# Mutations in a nanobody modeled against a betaproteobacterial peptidase

The starting design was a nanobody that met its target, a peptidase from Betaproteobacteria, with all three CDR loops. All structures and effects on binding described here were computed, and none has been tested by experiment.

Target sequence: MEQLIRHPQATFLLRVRGDSMRGVGIFDGDVVLVDRAIRPRSGHVVIAVVDGEFVCKTLAIRADRVRLKAANPTFADIVPKEGQTLEIWGVVTAAIKQFKN

Starting nanobody sequence: QVQLVESGGGLVQAGDSLRLSCAASGRTVRFLSLGWFRQAPGKERERVASINNQIWLIDYADSVKGRFTISRDNAKRTLYLQMNTLKPEDTAVYYCAALDDWLNHYWGQGTQVTVSS

Structure prediction before any mutation:
């Protein structure tokens, strides 16, 4: 467990909905480990809050512009418009696929 | 091009139940989130309940927890709000709202719910 959870007091479990991130191996119904103590950087898979709504995307920062990228070509990338808010809530460090039993 | 239309409002007595529906029509878009808001006379619009389509998150205002249930039927493109144990304080215009993948906000025209003592 310690190898998977670096910051236990800052690590949360969230269940993902939909297929926007399947290109990085995150599928509908998977559980992601989210570490809120990691400083987010370009290339990280993150949980972000965009205009008050949680999303799971890849963070891309280029030339001071922020883009939240889907890992599925049928999904649009998310770009905050003028006046909209963006907060990086935490960095996704692992995904867990649970099988029914 | 995307329209949200609420239905199911009306006049009821305290303790009654109502079920609100919100149908989405027009161009098919993906919604990041769907929710219900309400506005009583002389008050600001407040969030009642929301469903997130990116993570498993359903959020309720404290005043409705345990009494209201939000749900959706993706095949029918319909959002529901089951309102049980209604109180006079629940009297308001109820609005269906959505946020799409392009961060456009959509609002319905509202449906009146009136709860008498």
């Amino acid at each position: 467990m310690e190898q998977l959870i670096r910051h236990p007091q800052a690590t949360f479990l969230l269940r993902v909905r939909g297929d926007s991130m399947r290109g990085v191996g995150i599928f509908d119904g998977d559980v992601v480990l989210v570490d809120r103590a990691i400083r987010p950087r370009s290339g990280h898979v993150v949980i972000a809050v965009v205009d008050g709504e949680f999303v799971c995307k890849t963070l891309a920062i280029r030339a001071d512009r922020v883009r939240l990228k889907a890992a599925n070509p049928t999904f649009a990338d998310i770009v905050p418009k003028e006046g909209q808010t963006l907060e990086i809530w935490g960095v996704v460090t692992a995904a867990i696929k649970q099988f029914k039993n | 091009q995307v329209q949200l239309v609420e239905s199911g409002g009306g006049l009821v007595q305290a303790g009654d139940s109502l079920r609100l529906s919100c149908a989405a029509s027009g161009r098919t878009v993906r919604f990041l989130s769907l929710g219900w808001f309400r506005q009583a006379p002389g008050k600001e619009r407040e969030r009642v309940a929301s469903i997130n389509n990116q993570i498993w998150l359903i959020d309720y205002a404290d005043s409705v927890k345990g009494r209201f249930t939000i749900s959706r039927d993706n095949a029918k493109r319909t959002l529901y709000l089951q309102m049980n144990t209604l109180k006079p304080e629940d009297t308001a215009v109820y609005y269906c709202a959505a946020l799409d993948d392009w961060l456009n906000h959509y609002w319905g025209q509202g449906t009146q719910v009136t709860v008498s003592s």

Numbering is sequential along each chain, rather than by an antibody scheme. CDR1 lay against target E53, V55, T74, F75 and I78. CDR2 made backbone hydrogen bonds with target R15 and R17 and reached the strand carrying F54 and V55. CDR3 touched target V50, D51, E53 and the stretch from A76 to Q84. Each design was made from, and compared with, the best one so far, called the working design.

## Design 1: Q54->D

Binder Q54, in CDR2, shared a backbone hydrogen bond with target R17, packed against V55 and hydrogen-bonded to K57. Aspartate here was predicted to strengthen binding, and this became the working design.

D54 kept the R17 and V55 contacts, formed a salt bridge with K57, and added hydrogen bonds to target S20 and the C56 backbone. A short, negatively charged side chain probably suited this site, with its lysine and nearby hydrogen-bond donors. The gain came despite lost packing of binder R72 against target R17 and binder L103 against target P80.

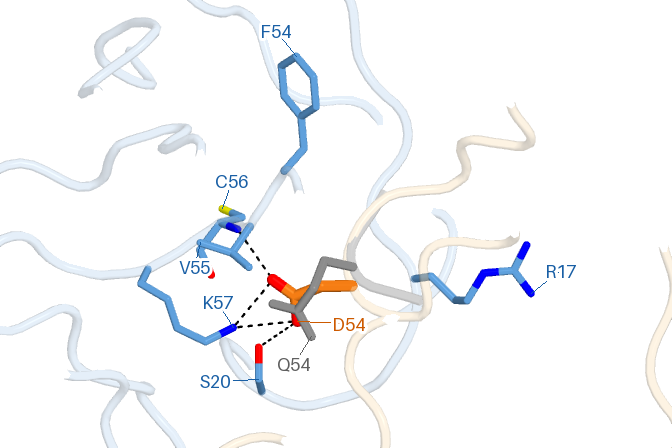
Q54->D beside target R17, S20, V55, C56 and K57, with the old side chain gray, the new one orange and the target's residues blue. Each close-up shows one of several predicted models, with close polar atoms joined by dashes; a bond that most other predictions lack is treated as absent in the text.

## Design 2: D101->N

Binder D101, in CDR3, only grazed the target loop from F75 to I78. With asparagine, predicted affinity was far lower.

N101 remained just as peripheral. Elsewhere, binder D54 lost its bond to target S20, and binder L103 regained target P80. These shifts did not readily explain so large a drop, though the acid may have helped shape CDR3.

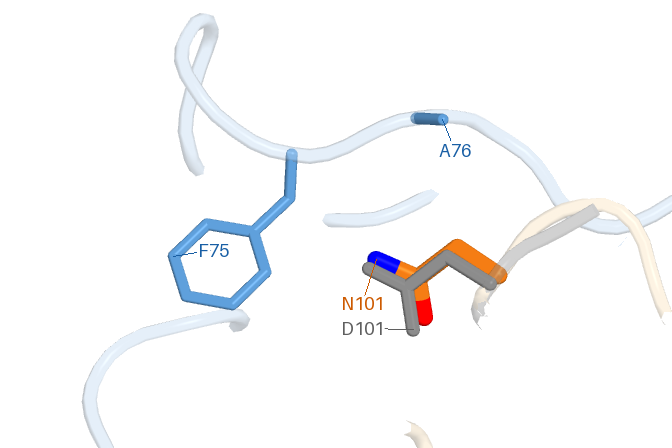
D101->N near target F75 and A76.

## Design 3: S33->G

Binder S33, in CDR1, hydrogen-bonded to target E53 and rested against it. The glycine variant scored far below the working design in predicted binding.

The model gave no reliable pose, so new contacts could not be assigned. Removing the hydroxyl that served E53, and making the backbone more flexible, were both plausible causes.

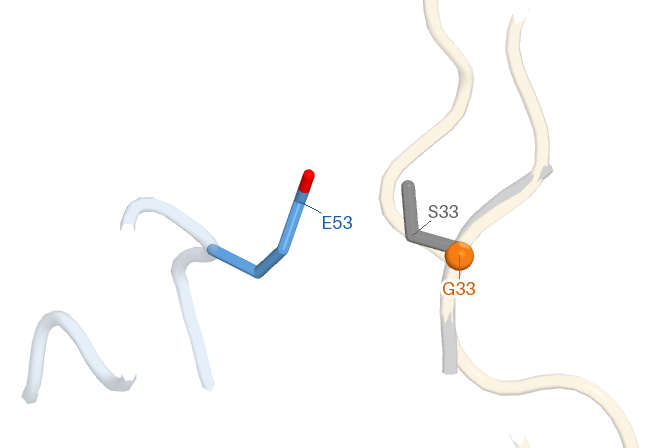
S33->G overlaid on the working design's pose, beside target E53.

## Design 4: I51->F + L103->K

Binder I51, in CDR2, hardly reached target R17. L103, in CDR3, packed against target V50, I78 and Q84, and its backbone hydrogen-bonded to Q84. The pair was predicted to weaken binding greatly.

The nanobody's placement became uncertain. Lysine may have fitted poorly beside the nonpolar V50 and I78, or the bulky phenylalanine may have disturbed CDR2. The two effects could not be separated.

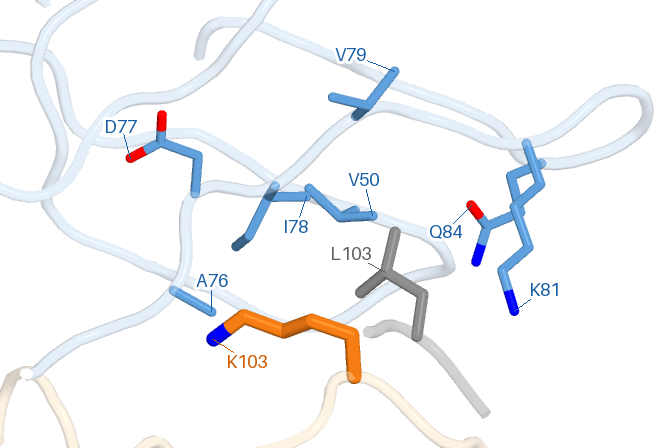
L103->K among target V50, I78, K81 and Q84.

## Design 5: N52->G

Binder N52, in CDR2, hydrogen-bonded through its backbone to target R17 and also bonded to the backbone of target F54. Predicted affinity fell sharply with glycine.

No dependable pose emerged. The asparagine probably helped tie CDR2 to the target strand, and glycine offered neither its amide side chain nor its restraint on the loop.

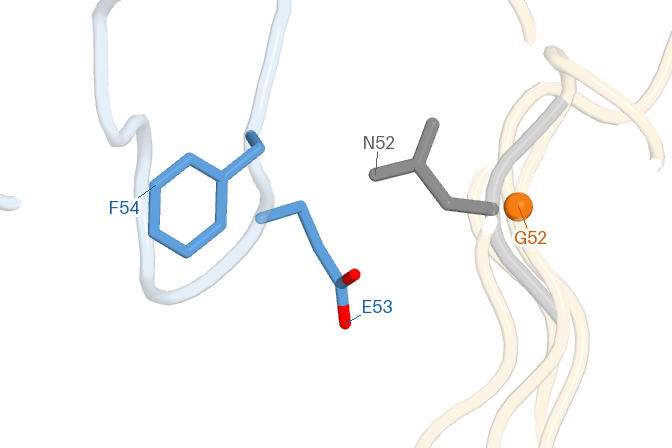
N52->G overlaid on the working design's pose, near target E53 and F54.

## Design 6: D54->E + W56->R

In CDR2, binder D54 held its salt bridge with target K57 and its contacts with R17, S20, V55 and C56. W56 made a backbone hydrogen bond with target R15 and lay against R15 and R17. This design scored far below the working design in modeled binding.

Its position on the target was unresolved. Glutamate kept the charge but may have been too long, while arginine would have put a positive charge beside the target's arginines. Either could have been responsible.

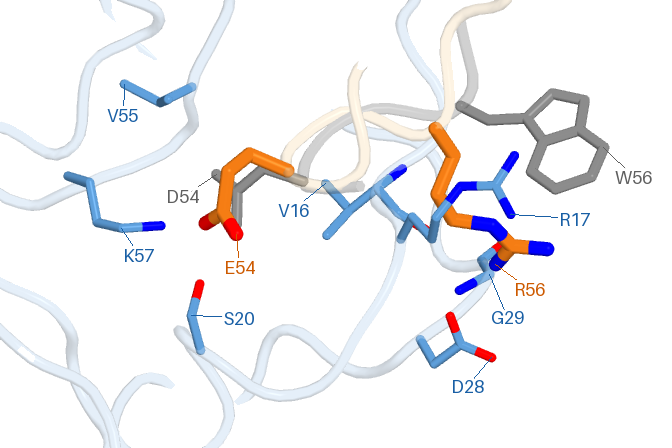
D54->E + W56->R overlaid on the working design's pose, near target R17, S20, V55 and K57.

## Design 7: H105->R

Binder H105, in CDR3, hydrogen-bonded to target D51. Arginine was predicted to weaken binding.

R105 formed a salt bridge with D51 and a hydrogen bond to its backbone. Binder framework residue R47 also reached the target G52 backbone, and binder I55 met target V16, while binder L32 lost target I78. The contacts left the decline largely unexplained, and a new salt bridge was evidently no guarantee of improvement.

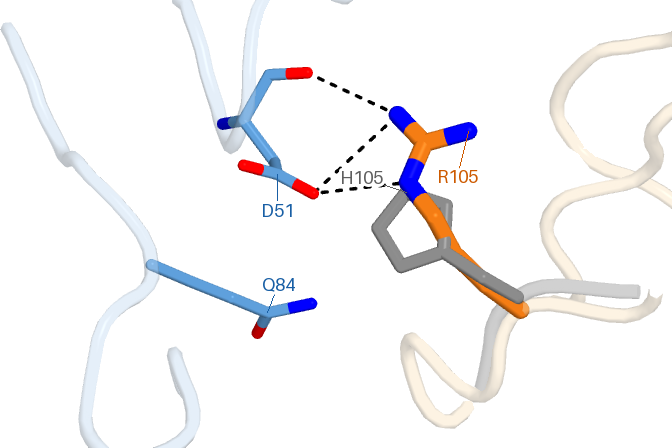
H105->R beside target D51 and Q84.

## Design 8: L103->N

Binder L103 lay against target V50, I78 and Q84 at the edge of the CDR3 contact area. Changing it alone to asparagine made predicted affinity much lower.

The complex could not be modeled with confidence. Asparagine is close to leucine in size but polar, which suggested that nonpolar character mattered here, in keeping with design 4.

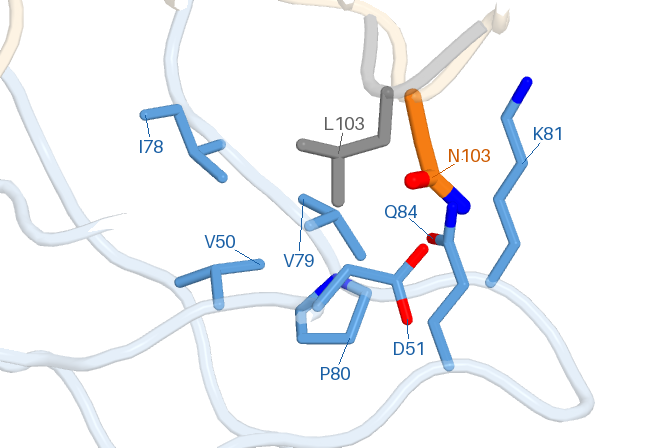
L103->N overlaid on the working design's pose, among target V50, I78 and Q84.

## Design 9: L99->Y

Binder L99, in CDR3, packed against target E53. Tyrosine was predicted to weaken binding by a wide margin.

Y99 packed against target D51 and E53 and hydrogen-bonded to D51 and Q84, but binder H105 lost its own bond to D51. The rigid, uncharged ring may have crowded this acidic patch, although the contacts alone did not account for the size of the loss.

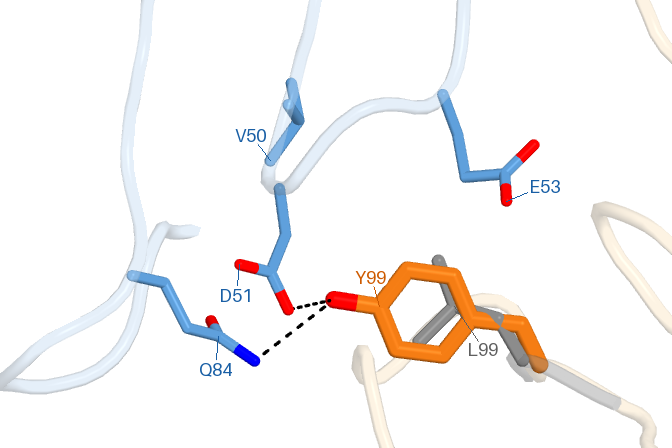
L99->Y near target V50, D51, E53 and Q84.

## Design 10: D54->Q + N104->Q

Binder D54 linked CDR2 to target R17, S20, V55, C56 and K57, while N104, in CDR3, hydrogen-bonded to target K81. With glutamine at both positions, predicted affinity was far lower.

The model settled on no clear pose. Restoring Q54 gave up the charge opposite K57. The starting design had docked with Q54, however, so the longer side chain at 104 may also have contributed.

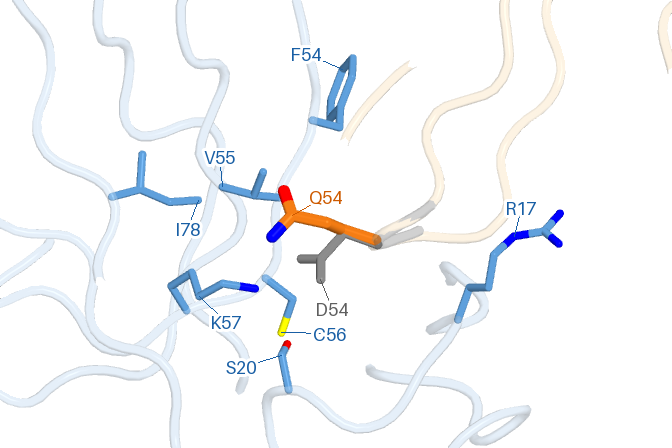
D54->Q overlaid on the working design's pose, near target R17, S20, V55, C56 and K57.

## Design 11: R30->S + L32->E

In CDR1, binder R30 hydrogen-bonded to the target T74 backbone and lay against F75, and L32 packed against target V55 and I78. A large weakening of binding was predicted for the pair.

There was no trustworthy pose to inspect. Serine probably lacked arginine's reach, and glutamate would have brought charge to a nonpolar patch near target E53. Neither mutation was tested alone.

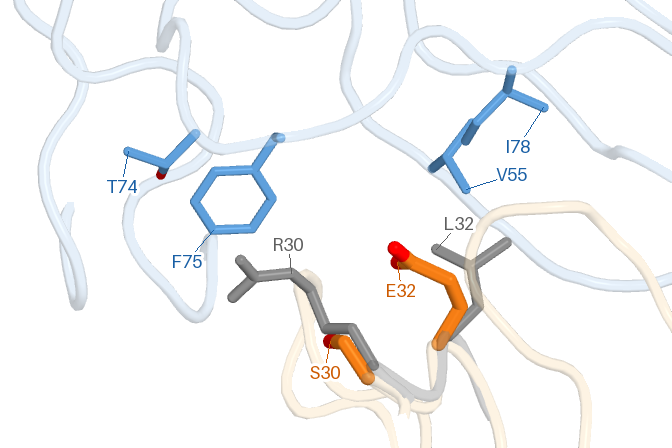
R30->S + L32->E overlaid on the working design's pose, near target V55, T74, F75 and I78.

## Design 12: I55->T + W56->Q

In CDR2, binder I55 rested on target F54 and V55, while W56 covered target R15 and R17 and bonded to the R15 backbone. The variant scored well below the working design, with a large predicted loss of affinity.

Its binding mode was uncertain. Both replacements were smaller and more polar, so lost packing was a likely cause, though the share of each was unknown.

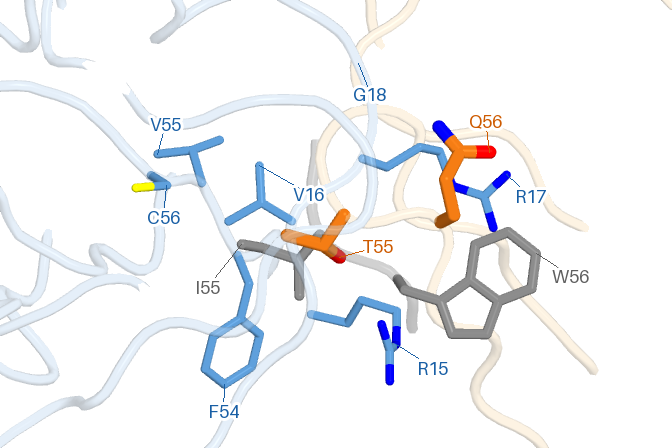
I55->T + W56->Q overlaid on the working design's pose, near target R15, R17, F54 and V55.

## Design 13: H105->Y

Binder H105 of CDR3 supplied a hydrogen bond to target D51. Tyrosine lowered predicted affinity greatly.

Y105 still bonded to D51, but binder L32 lost target I78, as it had with R105. Both larger side chains may have shifted the nanobody's seating, though this modest contact change was an incomplete explanation.

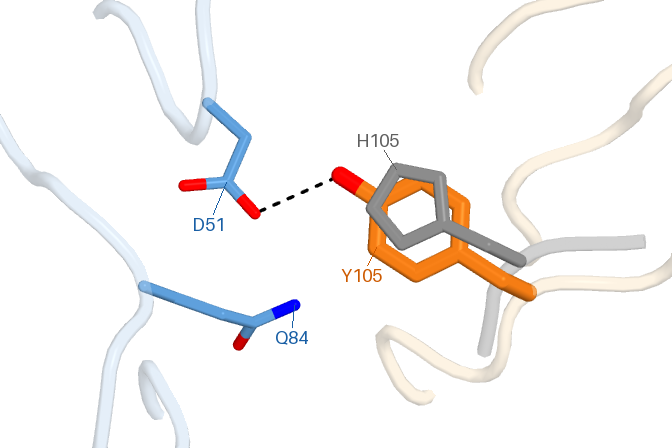
H105->Y beside target D51 and Q84.

## Design 14: N53->D + L103->A

Binder N53, in CDR2, only brushed target R17, whereas L103, in CDR3, packed against target V50, I78 and Q84. Together the mutations were predicted to weaken binding severely.

The pose was poorly defined. Alanine removed most of leucine's nonpolar surface, a liability consistent with the other variants at 103, but the effect of the added acid at 53 was not isolated.

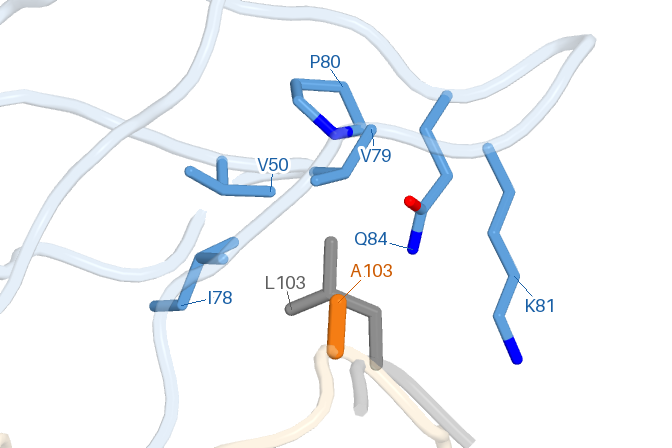
L103->A among target V50, I78 and Q84.

## Design 15: L99->R + W102->Q

In CDR3, binder L99 rested against target E53, while W102 packed against target A76 and hydrogen-bonded through its backbone to K81. Predicted affinity was higher, and this became the working design, retaining D54.

R99 formed salt bridges with target D51 and E53, bonded to the D51 backbone and still packed against E53. Q102 kept the K81 bond but gave up A76. Binder L32 moved from target I78 to E53, binder S33 stopped packing against E53, and binder L103 lost target V50. Unlike tyrosine, a flexible cation at 99 could complement both acids, which offered a plausible reason for the gain. Because the mutations came together, neither could take sole credit.

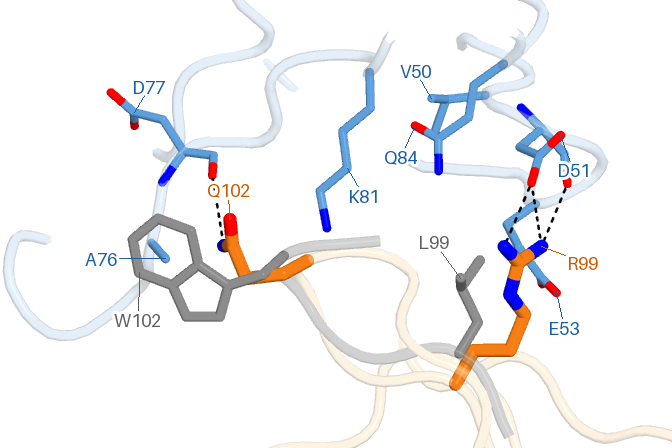
L99->R + W102->Q near target D51, E53, A76 and K81.

## Design 16: R30->Q + L57->G

Binder R30, in CDR1, bonded to the target T74 backbone and packed against F75. L57, in CDR2, packed against target F54. This design scored far below the new working design in predicted binding.

Q30 kept F75 but lost the T74 bond, and G57 had no stable contact with the target. Binder I55 gained target V55, and binder D101 gained packing and a backbone-directed hydrogen bond with target A76. These apparently did not offset the losses, which could have mattered at either position.

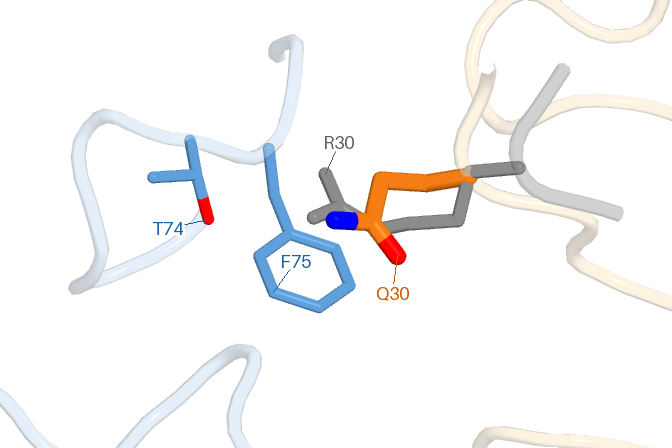
R30->Q beside target T74 and F75.

## What the predictions favored

The best design overall was design 15, carrying Q54->D + L99->R + W102->Q. It scored above the starting design in predicted binding, and its interface was modeled with confidence.

Final nanobody sequence: QVQLVESGGGLVQAGDSLRLSCAASGRTVRFLSLGWFRQAPGKERERVASINNDIWLIDYADSVKGRFTISRDNAKRTLYLQMNTLKPEDTAVYYCAARDDQLNHYWGQGTQVTVSS

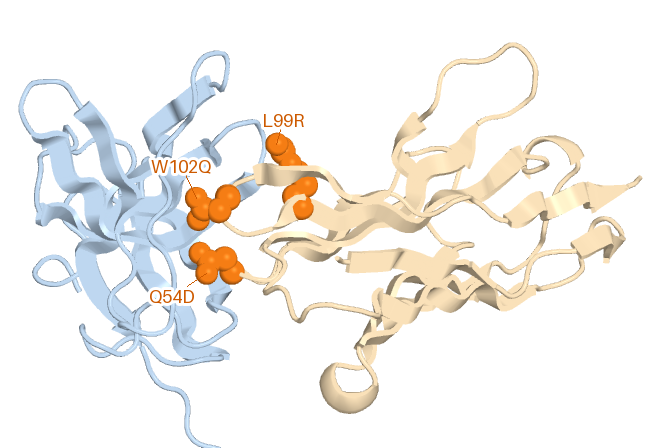
The final complex, with the target pale blue, the binder pale orange and the side chains that differ from the start shown as orange spheres.

The predictions favored a short acid at binder position 54, facing target S20, C56 and K57. They also favored arginine at 99, facing target D51 and E53, when paired with glutamine at 102.

Around these, they favored keeping binder S33 as a hydrogen-bond donor to target E53, N52 against the target F54 backbone, and nonpolar L103 beside target Q84. Evidence from paired mutations, which was less direct, supported long R30 at target T74 and F75, nonpolar L32 at V55, I55 and L57 at F54, and aromatic W56 over R15 and R17.

The changes to avoid were glycine at 33 or 52, tyrosine at 99, asparagine at 101, polar or small residues at 103, and arginine or tyrosine in place of H105. Extra contacts alone did not ensure higher predicted affinity. The models favored matching the target's charges at specific sites while preserving the surrounding hydrogen bonds and the packing along CDR2.